# Tuning a nanobody against a Pseudovibrio acetyltransferase

Target, an acetyltransferase (GNAT) domain-containing protein from Pseudovibrio: MVVPIFRVAKVDDVSALLALEAHYMAELEPKNFERWRAAKATHRKRIEMMLIRTFVAEMADEIVGYCYWGLHKEKAHIFNMYVHADFRRYGLAKCLLERTEEDILKKGFSLWTFCPLSTQPAKVFIEQLGYQLQRDDGEHMHMVKERAG

Starting nanobody, numbered sequentially rather than by an antibody scheme: QVQLVESGGGLVQAGGSLRLACIASGRTFLLVHMAWFRQAPGKEREFVAAILWDEGSTYYGESVKGRFTISRDNAKNTVYLQMNRLKPEDTAVYFCAANNRFSRRPDRPDKYQFWGQGTQVTVSS

Predicted structure:
């Protein structure tokens, strides 16, 4: 059995991260996939710029999931989290989110948002991790989490 | 759910050229690494070349670097291996493979989930 490794992303991960983002788009935002693909160079540059706030899950030398955060309107925000479909039964999403939250806290933020796609299984899972639903616009849930620092 | 069919193998004299093709079927061609591996009788499977999804980076085994070129045509769902300056040592069954997990180790056969049936390449002196 291969033990997952969780770590901050590094420059050698950029091609794998771009490929995982393509999987996210094809699976979860298929109506936007061609527009995303047409802007692939821009997404590669964004990935490169965000590496220090990107966390990856690695199994058997494969990058199989990611989560990344940054500032949105001067507030901490988790921009996306994704685990490859073949690896979803290993608890990787929870661990990725926790590592990302640890970094947010370390950087001095005690309140952050996360806007995942609006599905019932995602809602149940993320609320169990301490997030509170603020609103649901039909495509995304707008969620918030606060930890006393 | 990805099916791979190779073509273009055959008999060629040393110094000659062949072009192999691997046609992929399935809805996820743009989402996979594609690679060629080869296996001579009694030998372990050897990495030949890989191309990352879409128009990604290419990688080559040391024994073929400079002589072989991998490319992909996304409109035709096809990966090509152009083999130039062929040597008798290149004689093998050539397999097309696909990996939908985006490994950083494109040279490892255990990272590929989908395999073609193989096409024979024979290089005579």
């Amino acid at each position: 059995m291969v033990v997952p490794i969780f770590r901050v992303a590094k420059v050698d991960d950029v091609s794998a991260l771009l490929a995982l983002e393509a999987h996210y788009m094809a699976e979860l935002e298929p109506k936007n996939f061609e527009r995303w693909r047409a802007a692939k160079a821009t997404h590669r540059k964004r990935i490169e710029m965000m590496l220090i706030r990107t966390f990856v899950a690695e199994m058997a030398d494969e990058i199989v999931g990611y989560c990344y955060w940054g500032l949105h309107k001067e507030k901490a925000h988790i921009f996306n989290m994704y685990v490859h479909a073949d690896f979803r039964r290993y608890g990787l999403a929870k661990c990725l989110l926790e590592r990302t939250e640890e970094d947010i806290l370390k950087k001095g933020f005690s309140l952050w948002t996360f806007c995942p796609l609006s599905t019932q299984p995602a809602k149940v899972f993320i609320e169990q991790l301490g997030y509170q639903l603020q609103r649901d616009d039909g495509e995304h849930m707008h969620m918030v989490k606060e930890r006393a620092g | 759910q990805v099916q791979l069919v190779e073509s273009g193998g055959g008999l060629v004299q040393a110094g000659g050229s062949l072009r192999l093709a691997c046609i992929a079927s399935g809805r996820t061609f743009l989402l996979v690494h594609m690679a060629w591996f080869r296996q001579a009788p009694g030998k372990e499977r050897e990495f030949v070349a890989a191309i990352l999804w879409d128009e990604g980076s290419t990688y080559y085994g040391e024994s073929v670097k400079g002589r072989f070129t991998i490319s992909r045509d996304n409109a035709k769902n096809t990966v090509y291996l152009q083999m130039n300056r062929l040597k008798p040592e290149d004689t093998a069954v050539y397999f097309c493979a696909a990996n939908n997990r985006f490994s950083r180790r494109p040279d490892r056969p255990d990272k590929y989930q989908f395999w073609g049936q193989g096409t024979q390449v024979t290089v005579s002196s």

All structures and binding effects here are computed estimates that experiments would have to confirm.

## 1. D54S/N100K

This mutant ranks far higher than the starting nanobody and becomes the working design. In CDR2, D54 forms salt bridges with target R37 and K40, whereas serine only grazes K40. In CDR3, K100 keeps the asparagine's backbone hydrogen bond to target H84, adds one to H23 and packs against that histidine.

The whole pose shifts too: binder L30 takes over from L31 at target H23, and F29 replaces L31 against target F33. The new seating may outweigh the lost salt bridges, but neither swap can be credited alone.

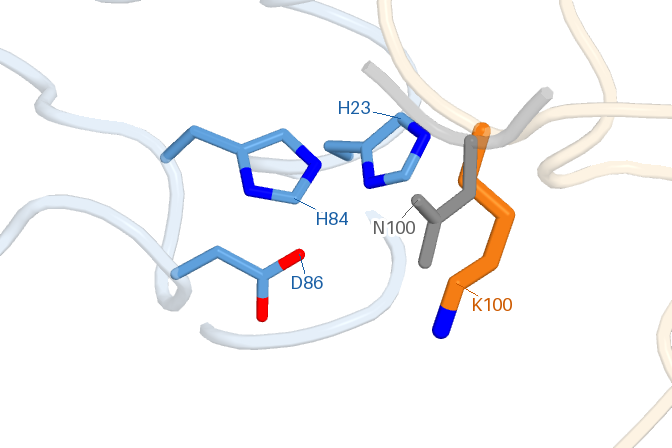
N100K near target H23, H84 and D86, with the old side chain gray, the new one orange and target residues blue. In every panel, a dashed line is a polar contact in that particular model; the text follows the consensus of the predictions, so the two can differ.

## 2. R104K

R104K brings a predicted gain and joins the working design. This CDR3 residue gives up its salt bridge to target D13 but keeps the one to E58 and its backbone pairing with D61. The lysine also packs against E58 and D61, while still lying near the like-charged R7. Its slimmer tip probably fits this acidic patch more snugly.

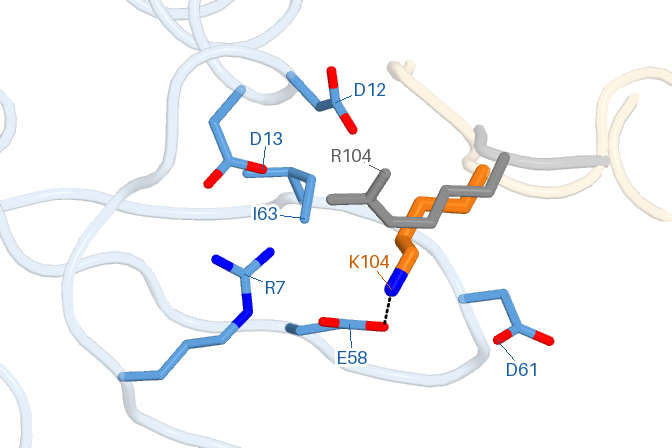
R104K with target R7, D13, E58 and D61.

## 3. L30I/K104R

The predicted effect is negative, so neither swap stays. In CDR1, L30 lies along a target helix, touching A22, H23 and A26; isoleucine holds on to H23 alone. Arginine at 104 again lacks the lysine's packing on E58 and D61. Elsewhere, binder K100 gains a salt bridge to target D86, but F102 loses its backbone bond to target I63. Poorer packing at either site could be responsible.

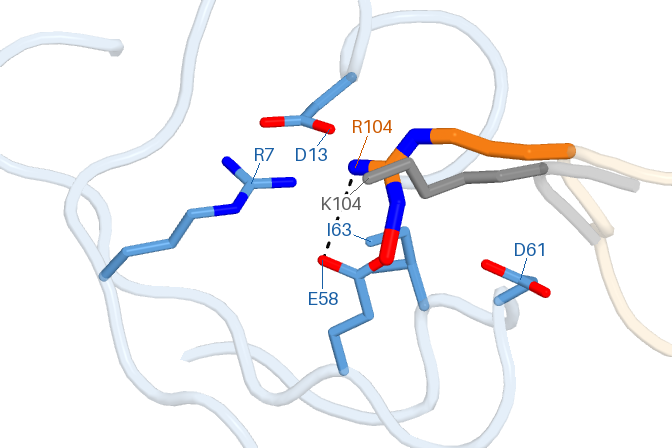
K104R with target R7, E58, D61 and I63.

## 4. F29P/L30I

With this CDR1 pair, the modelled interaction gets much weaker. F29 normally rests against target F33, while proline finds no lasting contact. I30 keeps the link to H23 and reaches F33, but leaves A22 and A26. New bonds from binder S54 to target K40 and from K100 to target D86 do not compensate. Losing the aromatic ring and stiffening the loop are both plausible costs.

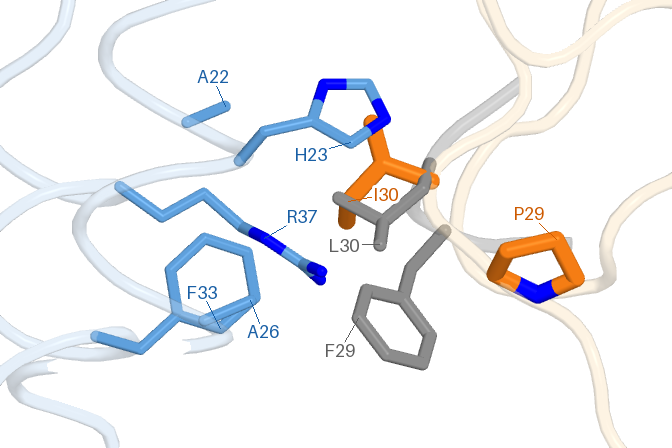
F29P and L30I beside target A22, H23, A26 and F33.

## 5. E55W

On its own, E55W ranks lower than the working design. The CDR2 glutamate packs and hydrogen-bonds with target S15 and forms a salt bridge with R44. Tryptophan trades these for packing against L18, K40 and R44. The site seems to value a charge partner and hydrogen-bond acceptor over a larger nonpolar surface.

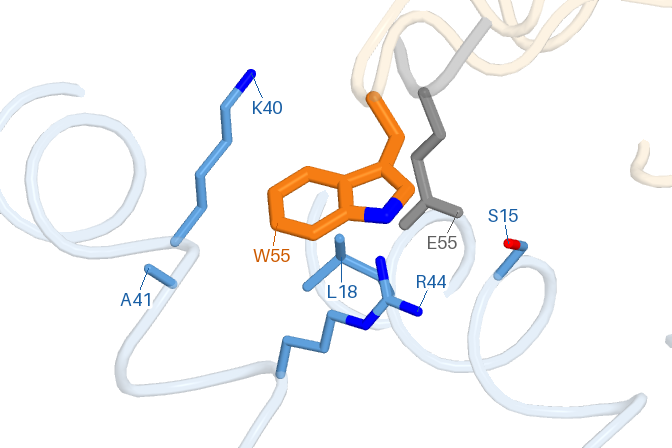
E55W among target S15, L18, K40 and R44.

## 6. L30M/F102Q

Expect this pair to hurt badly. The mutant has no reliable modelled pose, so its contacts are unknown. In the working design, L30 covers target A22, H23 and A26, while F102 in CDR3 sits on S15 and A16 and pairs its backbone with I63. Glutamine may be too polar for that spot, though the more flexible methionine could contribute.

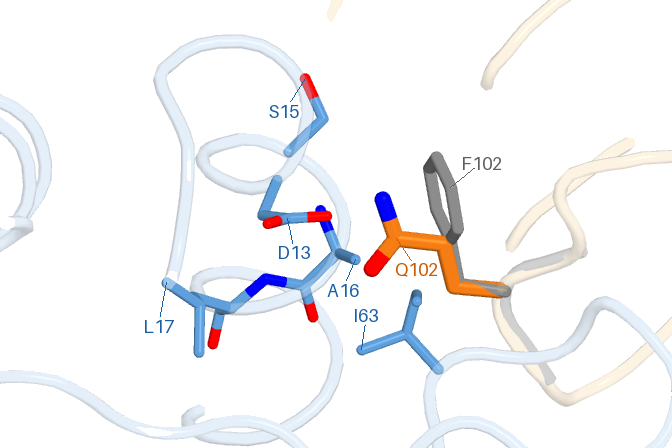
F102Q overlaid on the working design's pose, near target S15, A16 and I63.

## 7. L30R/E55W

The result is a large predicted loss, and the binder cannot be placed with confidence. Arginine brings a charge to the alanine-rich helix face that L30 covers, and tryptophan removes the glutamate that pairs with target R44. E55W alone still gave a pose, so L30R probably adds damage, by itself or in combination.

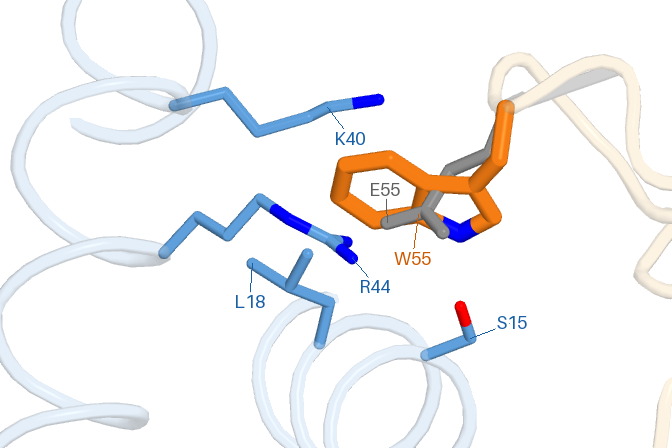
E55W overlaid on the working design's pose, near target S15, L18, K40 and R44.

## 8. V32I/F102N

This mutant ranks far lower, and its binding geometry is uncertain. V32 in CDR1 touches target A19, where an extra carbon might crowd the helix. Asparagine at 102 replaces the ring lying over target S15 and A16 with a short, polar group. As with glutamine, the loss of hydrophobic cover is a suspect, but a second swap clouds the reading.

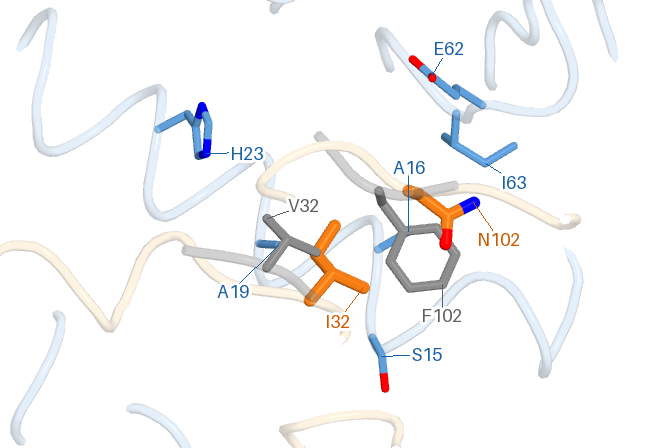
V32I and F102N with target S15, A16, A19 and I63.

## 9. H33F/S103T

Here the modelled interaction gets stronger, and both swaps enter the working design. S103 in CDR3 only brushes target D61 and E62, whereas threonine hydrogen-bonds to the backbone of D61. Its branched side chain may hold the hydroxyl in a better orientation. Binder position 33 in CDR1 has no persistent target contact as either histidine or phenylalanine, so any contribution from it is probably indirect.

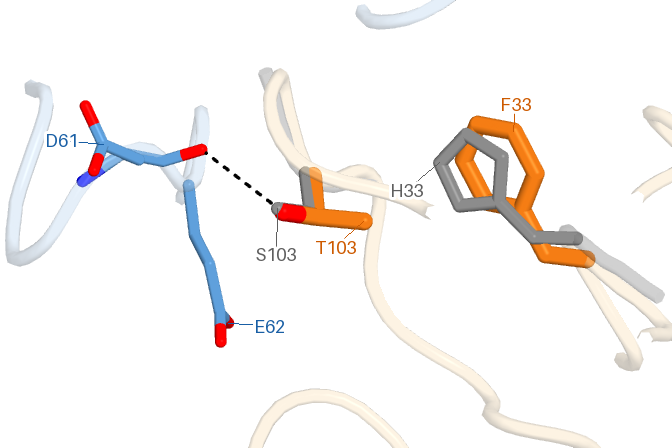
H33F and S103T, shown with target D61 and E62.

## 10. L30F/E55I

The predicted effect is strongly negative, and no dependable pose emerges. Phenylalanine adds bulk where L30 now meets target H23 and A26. Isoleucine at 55 can offer neither the hydrogen bond to target S15 nor the salt bridge to R44. That is the more obvious chemical cost, although this mutant cannot separate the two.

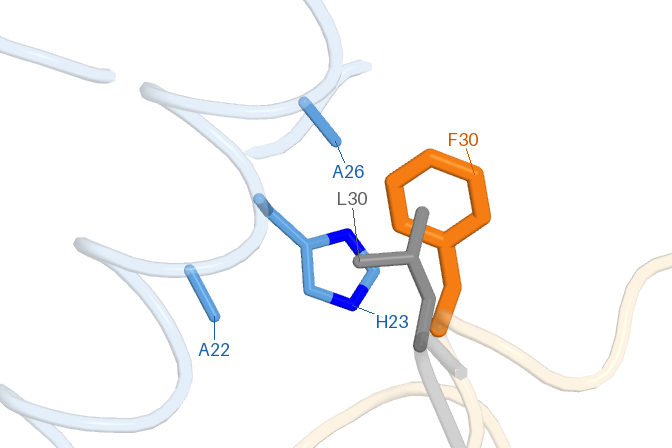
L30F overlaid on the working design's pose, beside target A22, H23 and A26.

## 11. V32L/S54R

These swaps are expected to hurt a great deal, and the model settles on no clear placement. Leucine needs more room than V32 has been using against target A19. S54 only skims target K40, and arginine would bring a positive charge toward that lysine and nearby R37. Crowding and repulsion are both reasonable guesses.

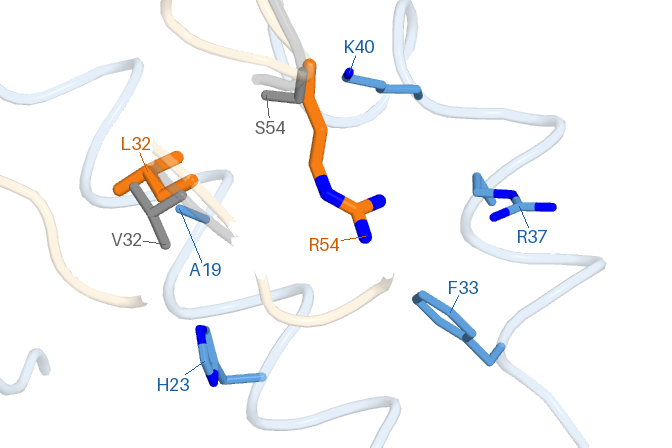
V32L and S54R with target A19, R37 and K40.

## 12. K104R

Restoring arginine alone gives a predicted loss, so lysine stays. R104 keeps the salt bridge to target E58 and the backbone pairing with D61. It even adds a salt bridge to D61 and avoids the close approach to R7. What it lacks is the lysine's packing against E58 and D61. Together with mutant 2, this suggests that close fit matters more here than extra charge pairing.

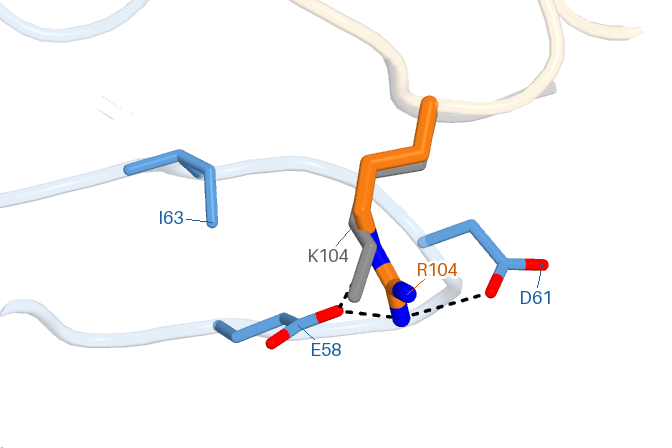
K104R with target E58, D61 and I63.

## 13. E55I/K100H

The mutant ranks well below the working design, a large drop. I55 makes only glancing contact with target S15 and R44, losing the glutamate's hydrogen bond and salt bridge. H100 keeps the backbone bond to target H23 and packs there, but lets go of H84. Both CDR2 and CDR3 lose polar anchors, so the cost may be shared.

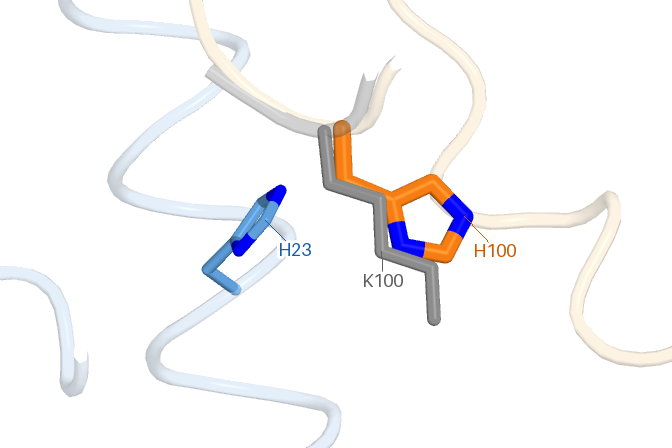
K100H beside target H23.

## 14. L30K/F102D

This pair produces a large predicted loss, with no trustworthy pose to inspect. Both swaps put charges where hydrophobic side chains lie against the target: L30 on H23 and A26, and F102 on S15 and A16. Burying a charge without a partner is costly because it must shed water, which could apply at either site.

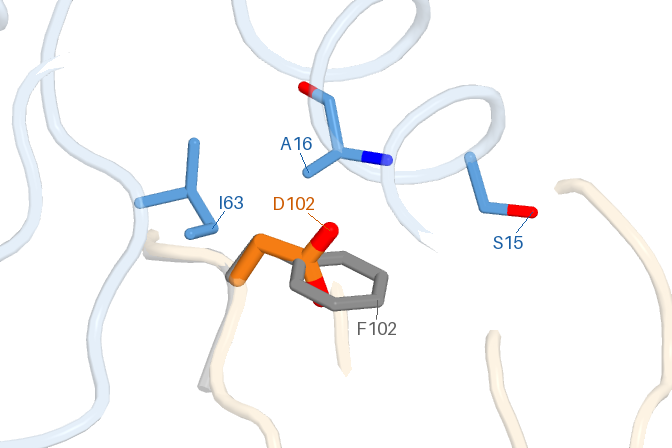
F102D overlaid on the working design's pose, near target S15, A16 and I63.

## 15. R101W

With this single swap, the modelled interaction becomes far weaker. R101 in CDR3 packs against target E62, H84 and F87 and forms salt bridges to E62 and D86. Tryptophan touches all of these residues but cannot pair with the acids. Binder L30 also slips off target A26, and T103 loses its bond to the D61 backbone.

Binder K100 picks up a salt bridge to target D86, which is not enough. The likely lesson is that this site needs the arginine's charge as well as its bulk.

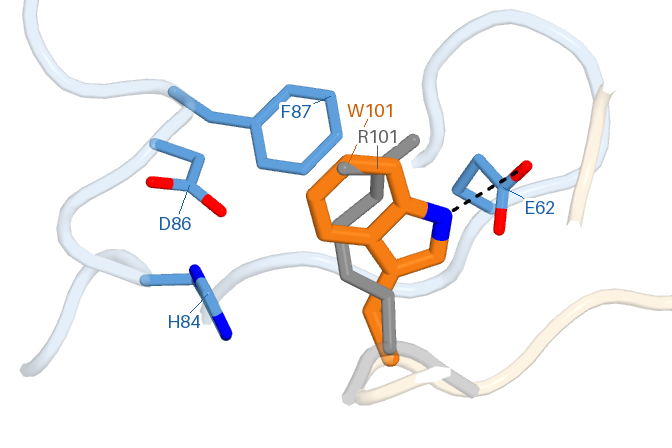
R101W among target E62, H84, D86 and F87.

## 16. L30F/S54A

L30F/S54A ranks lower and is dropped. F30 keeps the leucine's contacts with target H23 and A26, A54 gains a backbone hydrogen bond to target K40, and binder E55 adds packing on target L18. These contacts do not explain the decline. They do show that phenylalanine at 30 can be accommodated, so its bulk alone is unlikely to account for mutant 10.

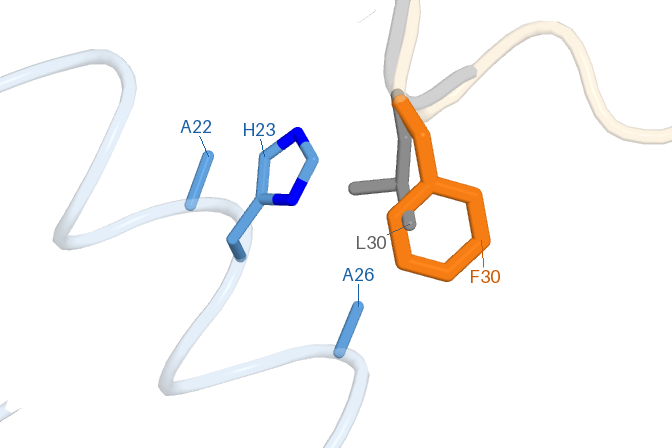
L30F against target A22, H23 and A26.

## 17. F29L/F102W

Although both positions stay hydrophobic, the predicted effect is negative. L29 still touches target F33 but no longer reaches A26, as F29 does in the working design. W102 keeps S15 and A16 and packs on target I63, but loses its backbone pairing with that residue. Binder L30 also loses its backbone bond to target H23. The altered sizes may nudge both loops out of their preferred positions.

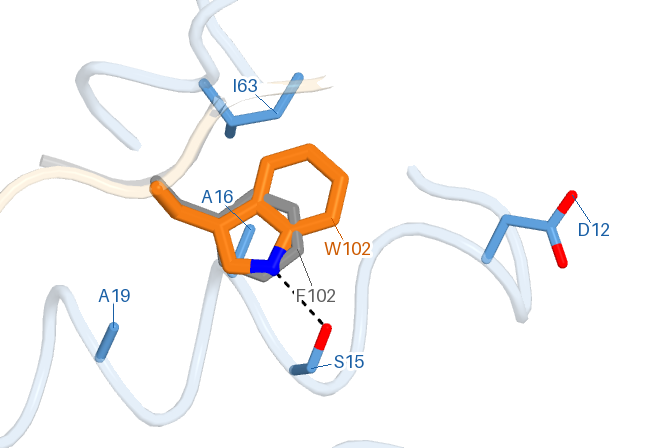
F102W with target S15, A16, A19 and I63.

## What the predictions favor

The best design overall is mutant 9, carrying H33F/D54S/N100K/S103T/R104K. It ranks far higher than the start and has a confidently modelled interface.

Final nanobody: QVQLVESGGGLVQAGGSLRLACIASGRTFLLVFMAWFRQAPGKEREFVAAILWSEGSTYYGESVKGRFTISRDNAKNTVYLQMNRLKPEDTAVYFCAANKRFTKRPDRPDKYQFWGQGTQVTVSS

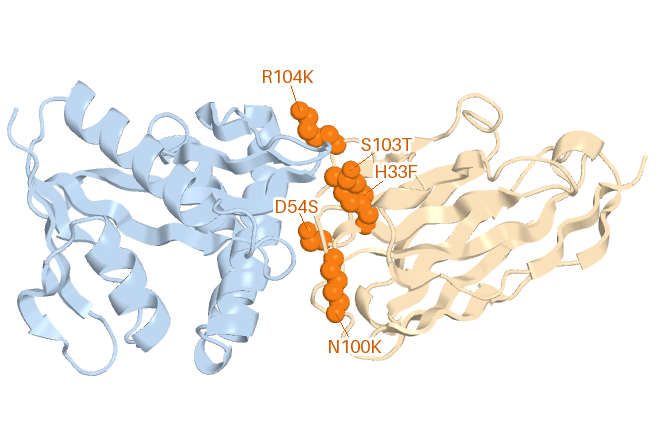
The final complex, with the target pale blue, the binder pale orange and side chains that differ from the start as orange spheres.

Along the target's helical face, the predictions favor hydrophobic side chains of the right size. Binder F29 covers target A26 and F33, L30 covers H23 and A26, V32 meets A19, and F102 lies on S15 and A16. Mutants with polar, charged or reshaped residues here all rank lower, though each carries two swaps, so the individual preferences are tentative.

Around that face, the predictions favor matched charges, with single swaps as evidence. Keep the binder's acidic E55 for target R44 and S15, arginine at 101 for E62 and D86, and lysine rather than arginine at 104 for E58 and D61. Binder K111 also pairs with target E62, but was never varied.

Hydrogen bonds involving the backbone appear to set the loops in place: binder L30 and K100 to target H23, K100 to H84, F102 to I63, and T103 and K104 to D61. Serine at 54 suffices in the best design, despite giving up the original salt bridges.

Avoid trading the charged residues at 55 and 101 for hydrophobic bulk, and be wary of putting charges on the alanine-rich helix. An added salt bridge is not enough to predict stronger binding when packing or backbone bonds are lost along the way.